Our target is an HTH arsR-type domain-containing protein.

Its sequence is: MDRASARIFDALGDPVRRSILELLRAGEQPAGAIVAAVQAITPISQPAVSQHLKVLREAGLLSARAEGTRRIYTLDTTGTRTAQDWLAWLLDPLAPFAQPLDALATEVARGKRERRGERSDDRDVRPA

Our starting nanobody, numbered sequentially along the chain, is: EVQLVESGGGLVQAGGSLRLSCVASGIDIRQSMKAWYRQPPGNERDWVATIFQKRIGYADSVKGRFTVSRDNAKNTLYLQMNSLEPEDTATYYCWDSKSGIWGQGTLVTVSS

Predicted structure:
Amino acid sequence: MDRASARIFDALGDPVRRSILELLRAGEQPAGAIVAAVQAITPISQPAVSQHLKVLREAGLLSARAEGTRRIYTLDTTGTRTAQDWLAWLLDPLAPFAQPLDALATEVARGKRERRGERSDDRDVRPA
Amino acid sequence: EVQLVESGGGLVQAGGSLRLSCVASGIDIRQSMKAWYRQPPGNERDWVATIFQKRIGYADSVKGRFTVSRDNAKNTLYLQMNSLEPEDTATYYCWDSKSGIWGQGTLVTVSS
Repeated sequence: MDRASARIFDALGDPVRRSILELLRAGEQPAGAIVAAVQAITPISQPAVSQHLKVLREAGLLSARAEGTRRIYTLDTTGTRTAQDWLAWLLDPLAPFAQPLDALATEVARGKRERRGERSDDRDVRPA
Repeated sequence: EVQLVESGGGLVQAGGSLRLSCVASGIDIRQSMKAWYRQPPGNERDWVATIFQKRIGYADSVKGRFTVSRDNAKNTLYLQMNSLEPEDTATYYCWDSKSGIWGQGTLVTVSS
């Protein structure tokens, strides 16, 4: 697991941070509303909620923008997509067997954006 | 499939009371966070209250006047609204955090 994926899963491992992300499914919200809603459902200080918001933002799980004197938070799909892609790769039954043949085919076909060094498919996960 | 159906809205005089209901189907009312939001005419949707497990929280504007409860046997969330003010006029929505689903809303009009 690379460092970016590890940071995302670390951020998701905390129940308060998961609650914050769930609250943001209702749409963007000002920091004060998030703090009030989180404090309503768990005994936590406002500085602790602010620290959780920082951790989530740094992991790419939410974003913030200034609106006058308020800070508005929105879900950010960057981190969740990265986590989803990693889980899809983990569940790909062909990932460990694709490299010998794909490596040979890739060496022959190189010179393009293939190029990104990525896994071949993150969609194979669910039916298996 | 998860559905939330609000009811109990209507016209009420200032100082009056009203109870809103949110009937859930496809999900247990006890699971995940549930919330009430309201949208005043011409304005954005505002948070009113959240319930999760045994904890309930309220927006400052409604504390002491509004009470959330639930009836697990009927899979129903309630919002009891007392001492209503004209500023409480809004469409009230029930929301579920796990599904992200909103109900259709129920209109509350408080006349002075």

Nothing here is measured in a lab: all structures and outcomes are computed predictions.

We begin with p.Arg55Asn, in the binder's CDR2 loop, where arginine rests against target Ile41. Once this mutation is made, the interaction is predicted to strengthen. Asn55 sits against target Ala40 and hydrogen-bonds to its backbone, so a short amide probably suits this helix end. This variant becomes the current lead.

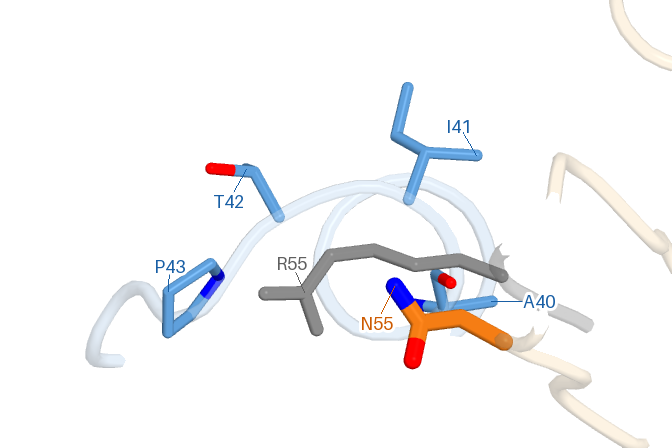
Here is p.Arg55Asn by target Ala40 and Ile41, with the old side chain gray, the new one orange and target residues blue. These views use one predicted model apiece and draw its polar contacts as dashes; the text goes by what most predictions agree on, which may be fewer bonds.

Next we pair p.Met33Gly in CDR1 with p.Trp95Tyr in CDR3. The methionine touches target Ser19, Glu22, Leu23 and Ile41; the tryptophan, target Leu23, Arg25 and Ala26. Should both be made, recognition is expected to deteriorate. No reliable pose emerges. Losing hydrophobic bulk is a plausible cause, though we cannot apportion blame, and we keep the current lead.

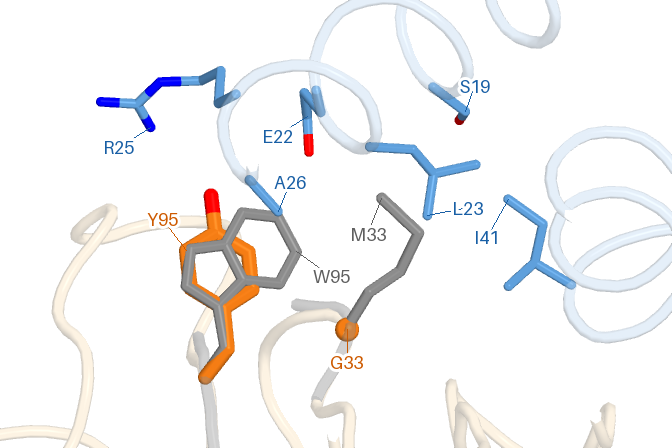
Mutations p.Met33Gly and p.Trp95Tyr are overlaid on the earlier pose, near target Glu22, Leu23 and Ala26.

Now consider p.Thr50Tyr and p.Phe52Leu, both in CDR2. The threonine only grazes target Leu23, Ala37, Ala40 and Ile41, while the phenylalanine leans on that isoleucine. With this pair, the modelled binder appears to bind far less tightly. Its placement is uncertain, so crowding at binder position 50 and the loss of a useful ring at 52 are only guesses.

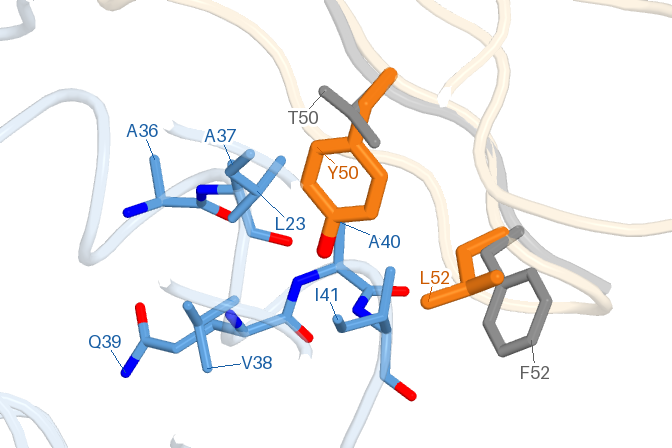
Mutations p.Thr50Tyr and p.Phe52Leu are overlaid on the earlier pose, near target Ala37, Ala40 and Ile41.

Take p.Gly57Leu in CDR2 with p.Ser97Pro in CDR3. The glycine brushes target Ala36 and Ala40; the serine hydrogen-bonds to target Glu22 and has a backbone hydrogen bond with target Arg25. This form of the binder is predicted to grip far less tightly. It cannot be placed with confidence. Proline lacks both a hydroxyl and a backbone NH, which may matter, but leucine could also intrude.

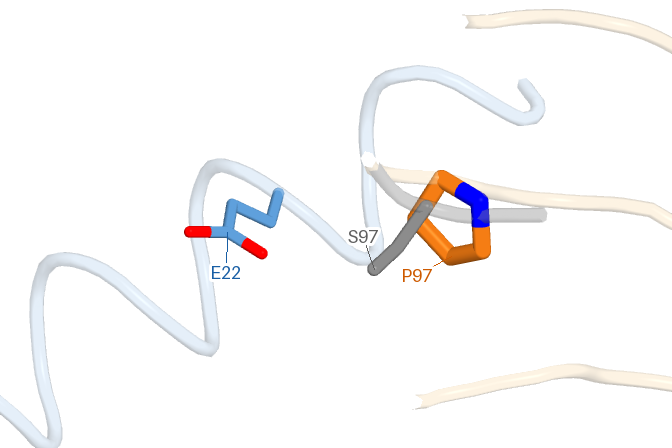
Mutation p.Ser97Pro is overlaid on the earlier pose beside target Glu22.

We return to binder Thr50, with its faint contacts, and Phe52, against target Ile41, for p.Thr50Ile and p.Phe52Tyr. Think of this pair as a large upgrade to predicted binding. Ile50 nestles against target Ala37 and Ile41. Tyr52 touches target Ser19, Glu22 and Ile41 and hydrogen-bonds to the glutamate, which also gains a backbone hydrogen bond with binder Met33. Binder Tyr37 loses its bond to target Gln29. Fuller nonpolar packing and the added hydroxyl may both help, and we carry both forward.

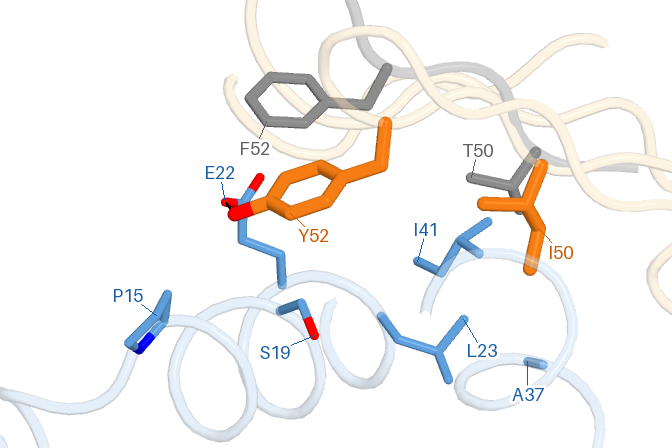
Mutations p.Thr50Ile and p.Phe52Tyr appear near target Glu22, Ala37 and Ile41, with the old binder overlaid on the new pose.

What about p.Ile50Leu with p.Ser97Ala? The isoleucine contacts target Ala37 and Ile41, and the serine still bonds to target Glu22 and Arg25. Once these are made, the computed interaction is undermined. Leu50 keeps the same partners, and binder Tyr37 regains its bond, but target Glu22 loses its hydrogen bonds with binder residues 33, 52 and 97. That broken network may be responsible, although leucine's different shape could contribute.

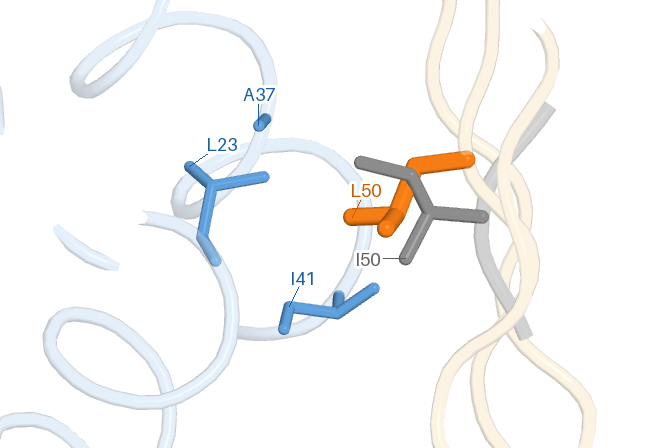
Mutation p.Ile50Leu appears with target Leu23, Ala37 and Ile41.

Now we combine p.Met33Leu and p.Ser97Met. Binder Met33 lies against target Ser19, Glu22 and Leu23, while Ser97 bonds to target Glu22 and Arg25. Should both be made, recognition is predicted to improve. The pose shifts: Leu33 meets target Ala37 and Ile41, and Met97 covers target Glu22 and Leu23, giving up serine's hydrogen bonds. In the binder's framework, Asp46 gains a salt bridge to target Arg70, and Tyr37 bonds to target Gln29 again. The benefit probably reflects this whole rearrangement, and the variant becomes the current lead.

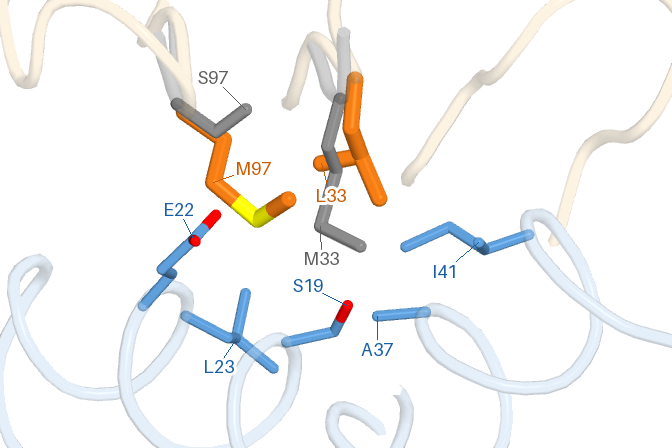
Mutations p.Met33Leu and p.Ser97Met appear near target Glu22, Leu23, Ala37 and Ile41, with the old binder overlaid on the new pose.

Consider p.Ile50Tyr alone. In the shifted pose, the isoleucine sits on target Ala33 and Ala37. With this mutation, the modelled binder appears to bind much less tightly. Tyr50 reaches target Leu23 and Ala36 as well, yet binder Trp47 comes away from target Pro30 and Gly32. The ring may wedge the neighbouring surfaces apart, so touching more residues need not mean fitting better.

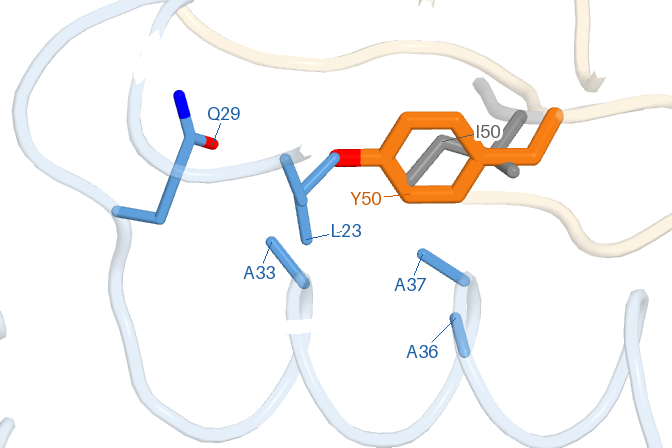
Mutation p.Ile50Tyr appears with target Leu23, Ala33, Ala36 and Ala37.

Next come p.Leu33Gln and p.Gly57Asn. The leucine contacts target Ala37 and Ile41, and the glycine skims target Ala36. This form is predicted to grip far less tightly. Both amides find hydrogen bonds to the target's backbone, Gln33 at Ala37 and Asn57 at Ala36, but the glutamine misses target Ile41. Those bonds perhaps fail to repay the cost of stripping water from polar groups.

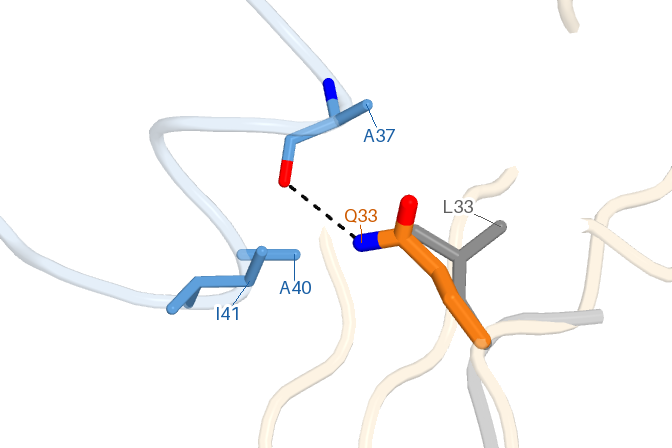
Mutation p.Leu33Gln appears with target Ala37, Ala40 and Ile41.

Now take p.Ile50Glu with p.Asn55Tyr. The isoleucine covers target Ala33 and Ala37; the asparagine bonds to the backbone of target Ala40. Think of this pair as a large downgrade to expected binding. We have no dependable pose to inspect. A charge against alanines could be costly, as could removing the amide.

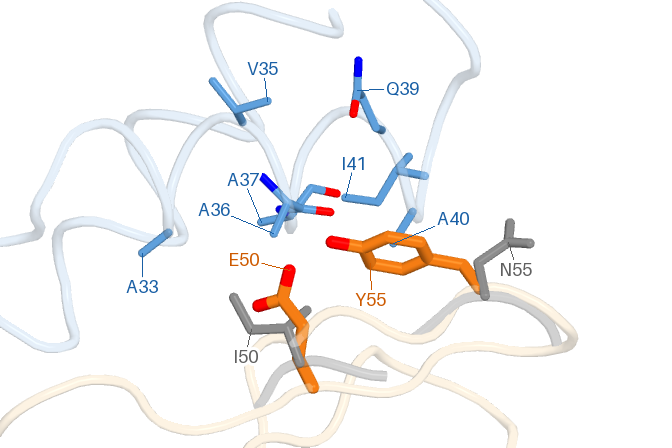
Mutations p.Ile50Glu and p.Asn55Tyr are overlaid on the earlier pose, near target Ala33, Ala37 and Ala40.

We turn to p.Tyr52Thr with p.Gly100Thr, the latter in CDR3. The tyrosine now rests on target Ala40 and Ile41, while the glycine hardly reaches target Arg25. Once both are made, the predicted interaction is severely undermined. Thr100 settles against that arginine, but Thr52 retains only target Ala40, and binder Leu33 also loses target Ile41. Uncovering this isoleucine is a likely cause, though neither mutation is tested alone.

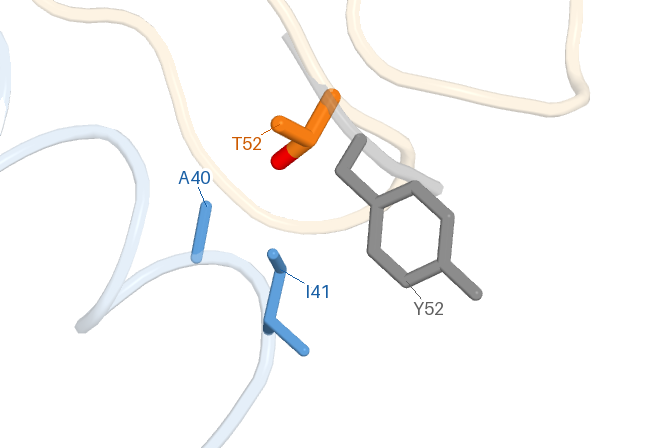
Mutation p.Tyr52Thr appears with target Ala40 and Ile41.

What about p.Asn55Trp, replacing the amide bonded to the backbone of target Ala40? Should it be made, recognition is expected to deteriorate sharply. Trp55 still touches the alanine, but the hydrogen bond is gone. Together with the earlier arginine, this suggests that a compact, well-placed donor matters more here than size.

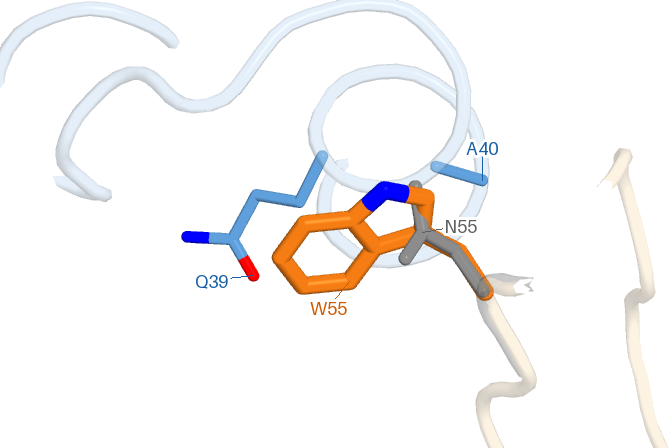
Mutation p.Asn55Trp appears with target Gln39 and Ala40.

Here we try p.Tyr52Ile and p.Gly100Ser, changing the ring on target Ala40 and Ile41 and the glycine near target Arg25. With these, the modelled binder appears to bind far less tightly. No trustworthy arrangement results. Isoleucine may be a poor substitute for a flat ring, or the binder's CDR3 may need glycine's flexibility.

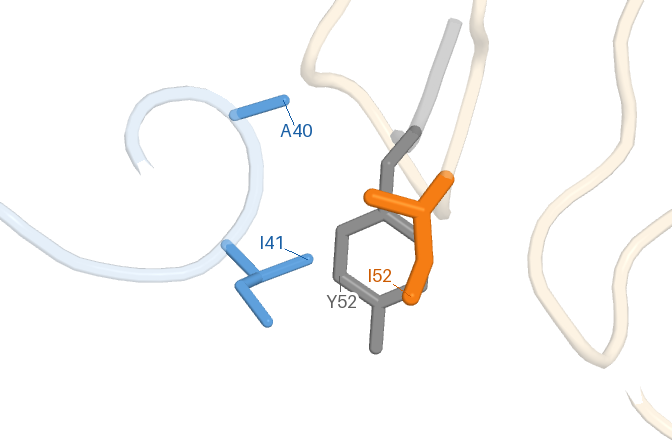
Mutation p.Tyr52Ile appears with target Ala40 and Ile41.

Now we pair p.Gly57Leu with p.Trp95Tyr. The glycine lightly touches target Ala36, and the tryptophan lies on target Leu23 and Ala26. This form is computed to grip much less tightly. Leu57 reaches target Ala36, Gln39 and Ala40, but Tyr95 merely grazes target Ala26 and Gln29. Binder Trp102 loses target Ala26, and binder Met97 loses target Glu22. Added contact at CDR2 seemingly cannot offset loosening around CDR3, and might even promote it.

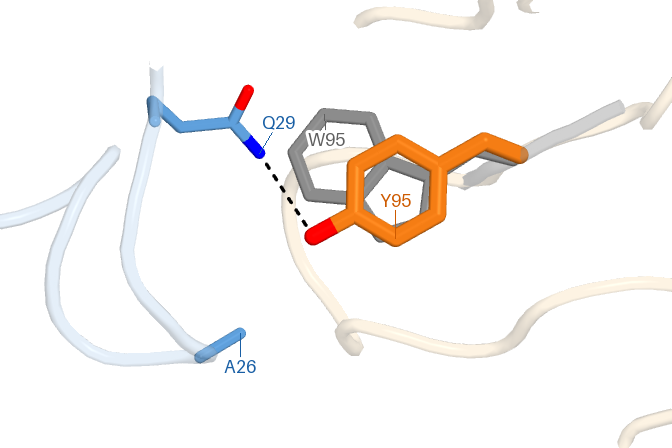
Mutation p.Trp95Tyr appears near target Ala26 and Gln29, with the old binder overlaid on the new pose.

Take p.Leu33Gly by itself, at the residue touching target Ala37 and Ile41. Think of it as a major downgrade to predicted binding. Gly33 makes no lasting contact. Some contacts form elsewhere, but binder Asp46 loses its salt bridge and binder Trp47 leaves target Pro30 and Gly32. Leucine therefore seems both to supply packing and to steady the wider pose.

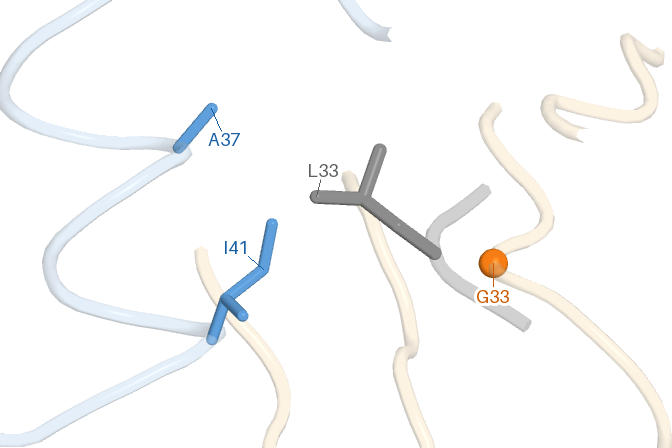
Mutation p.Leu33Gly appears with target Ala37 and Ile41.

Next are p.Asn55Val and p.Met97Gly. The asparagine bonds to target Ala40, and the methionine lies across target Glu22 and Leu23. Once these are made, the interaction is predicted to weaken greatly. The pose is unresolved, leaving us to infer from chemistry: valine's side chain cannot hydrogen-bond, and glycine offers none to pack.

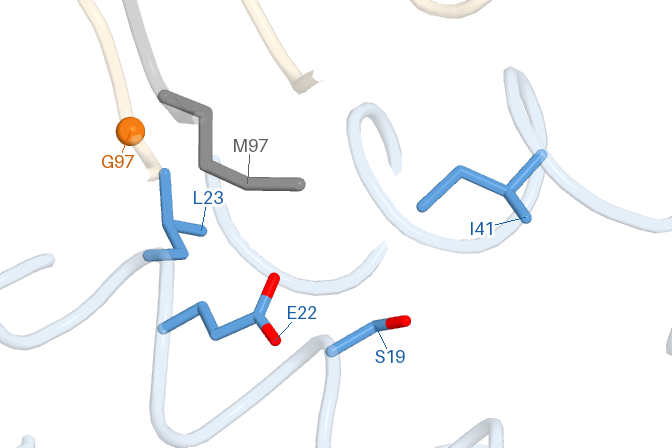
Mutation p.Met97Gly appears with target Ser19, Glu22, Leu23 and Ile41.

Consider p.Tyr52Arg with p.Lys98Ile. The tyrosine covers target Ala40 and Ile41, while the CDR3 lysine just brushes target Arg25. Should both be made, recognition is expected to deteriorate greatly. There are no reliable contacts to explain this. Arginine may suit the nonpolar patch poorly, but we cannot separate its effect from the isoleucine's.

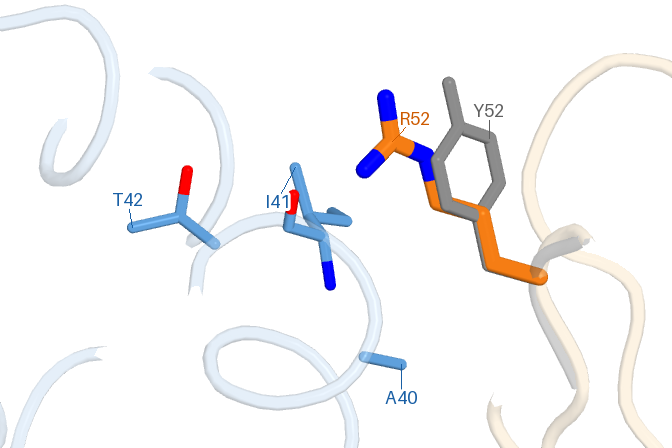
Mutation p.Tyr52Arg is overlaid on the earlier pose, near target Ala40, Ile41 and Thr42.

Our best design thus carries p.Met33Leu, p.Thr50Ile, p.Phe52Tyr, p.Arg55Asn and p.Ser97Met. It is predicted to bind far better than the start, with a confidently modelled interface.

Its sequence is: EVQLVESGGGLVQAGGSLRLSCVASGIDIRQSLKAWYRQPPGNERDWVAIIYQKNIGYADSVKGRFTVSRDNAKNTLYLQMNSLEPEDTATYYCWDMKSGIWGQGTLVTVSS

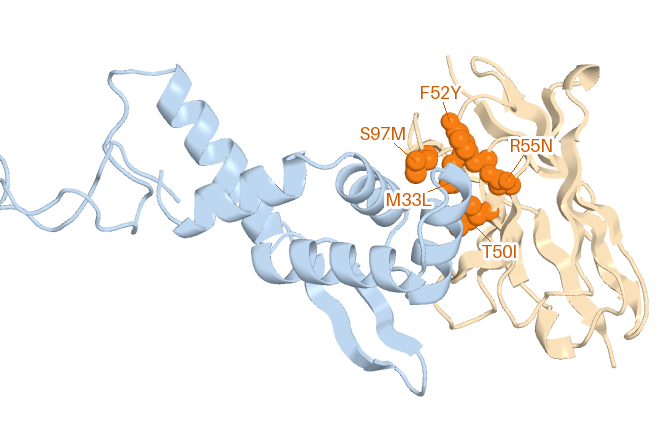
The whole final complex shows the target pale blue, the binder pale orange and the mutated side chains as orange spheres.

So what does this target want? The predictions favor fitted hydrophobic side chains along its alanine-rich helix: binder Leu33 on target Ala37 and Ile41, binder Ile50 on target Ala33 and Ala37, and the ring of binder Tyr52 on target Ala40 and Ile41. At the helix end, they favor a small amide, binder Asn55, bonding to the backbone.

On the target helix bearing Glu22, Leu23 and Ala26, the favored design places large nonpolar groups, binder Trp95, Met97 and Trp102. Its framework contributes too, with Trp47 spread over target Pro30, Gly32, Ala33 and Ala36, Tyr37 bonded to target Gln29, and Asp46 paired with target Arg70.

The clearest things to avoid in the binder, each tested alone, are glycine at 33, tyrosine at 50 and tryptophan at 55. More tentatively, paired mutations argue against putting polar or charged groups at 33 or 50, removing the ring at 52, shrinking Trp95, or enlarging Gly57 and Gly100. Above all, the predictions favor side chains that fit together, since a new contact can cost the binder others nearby.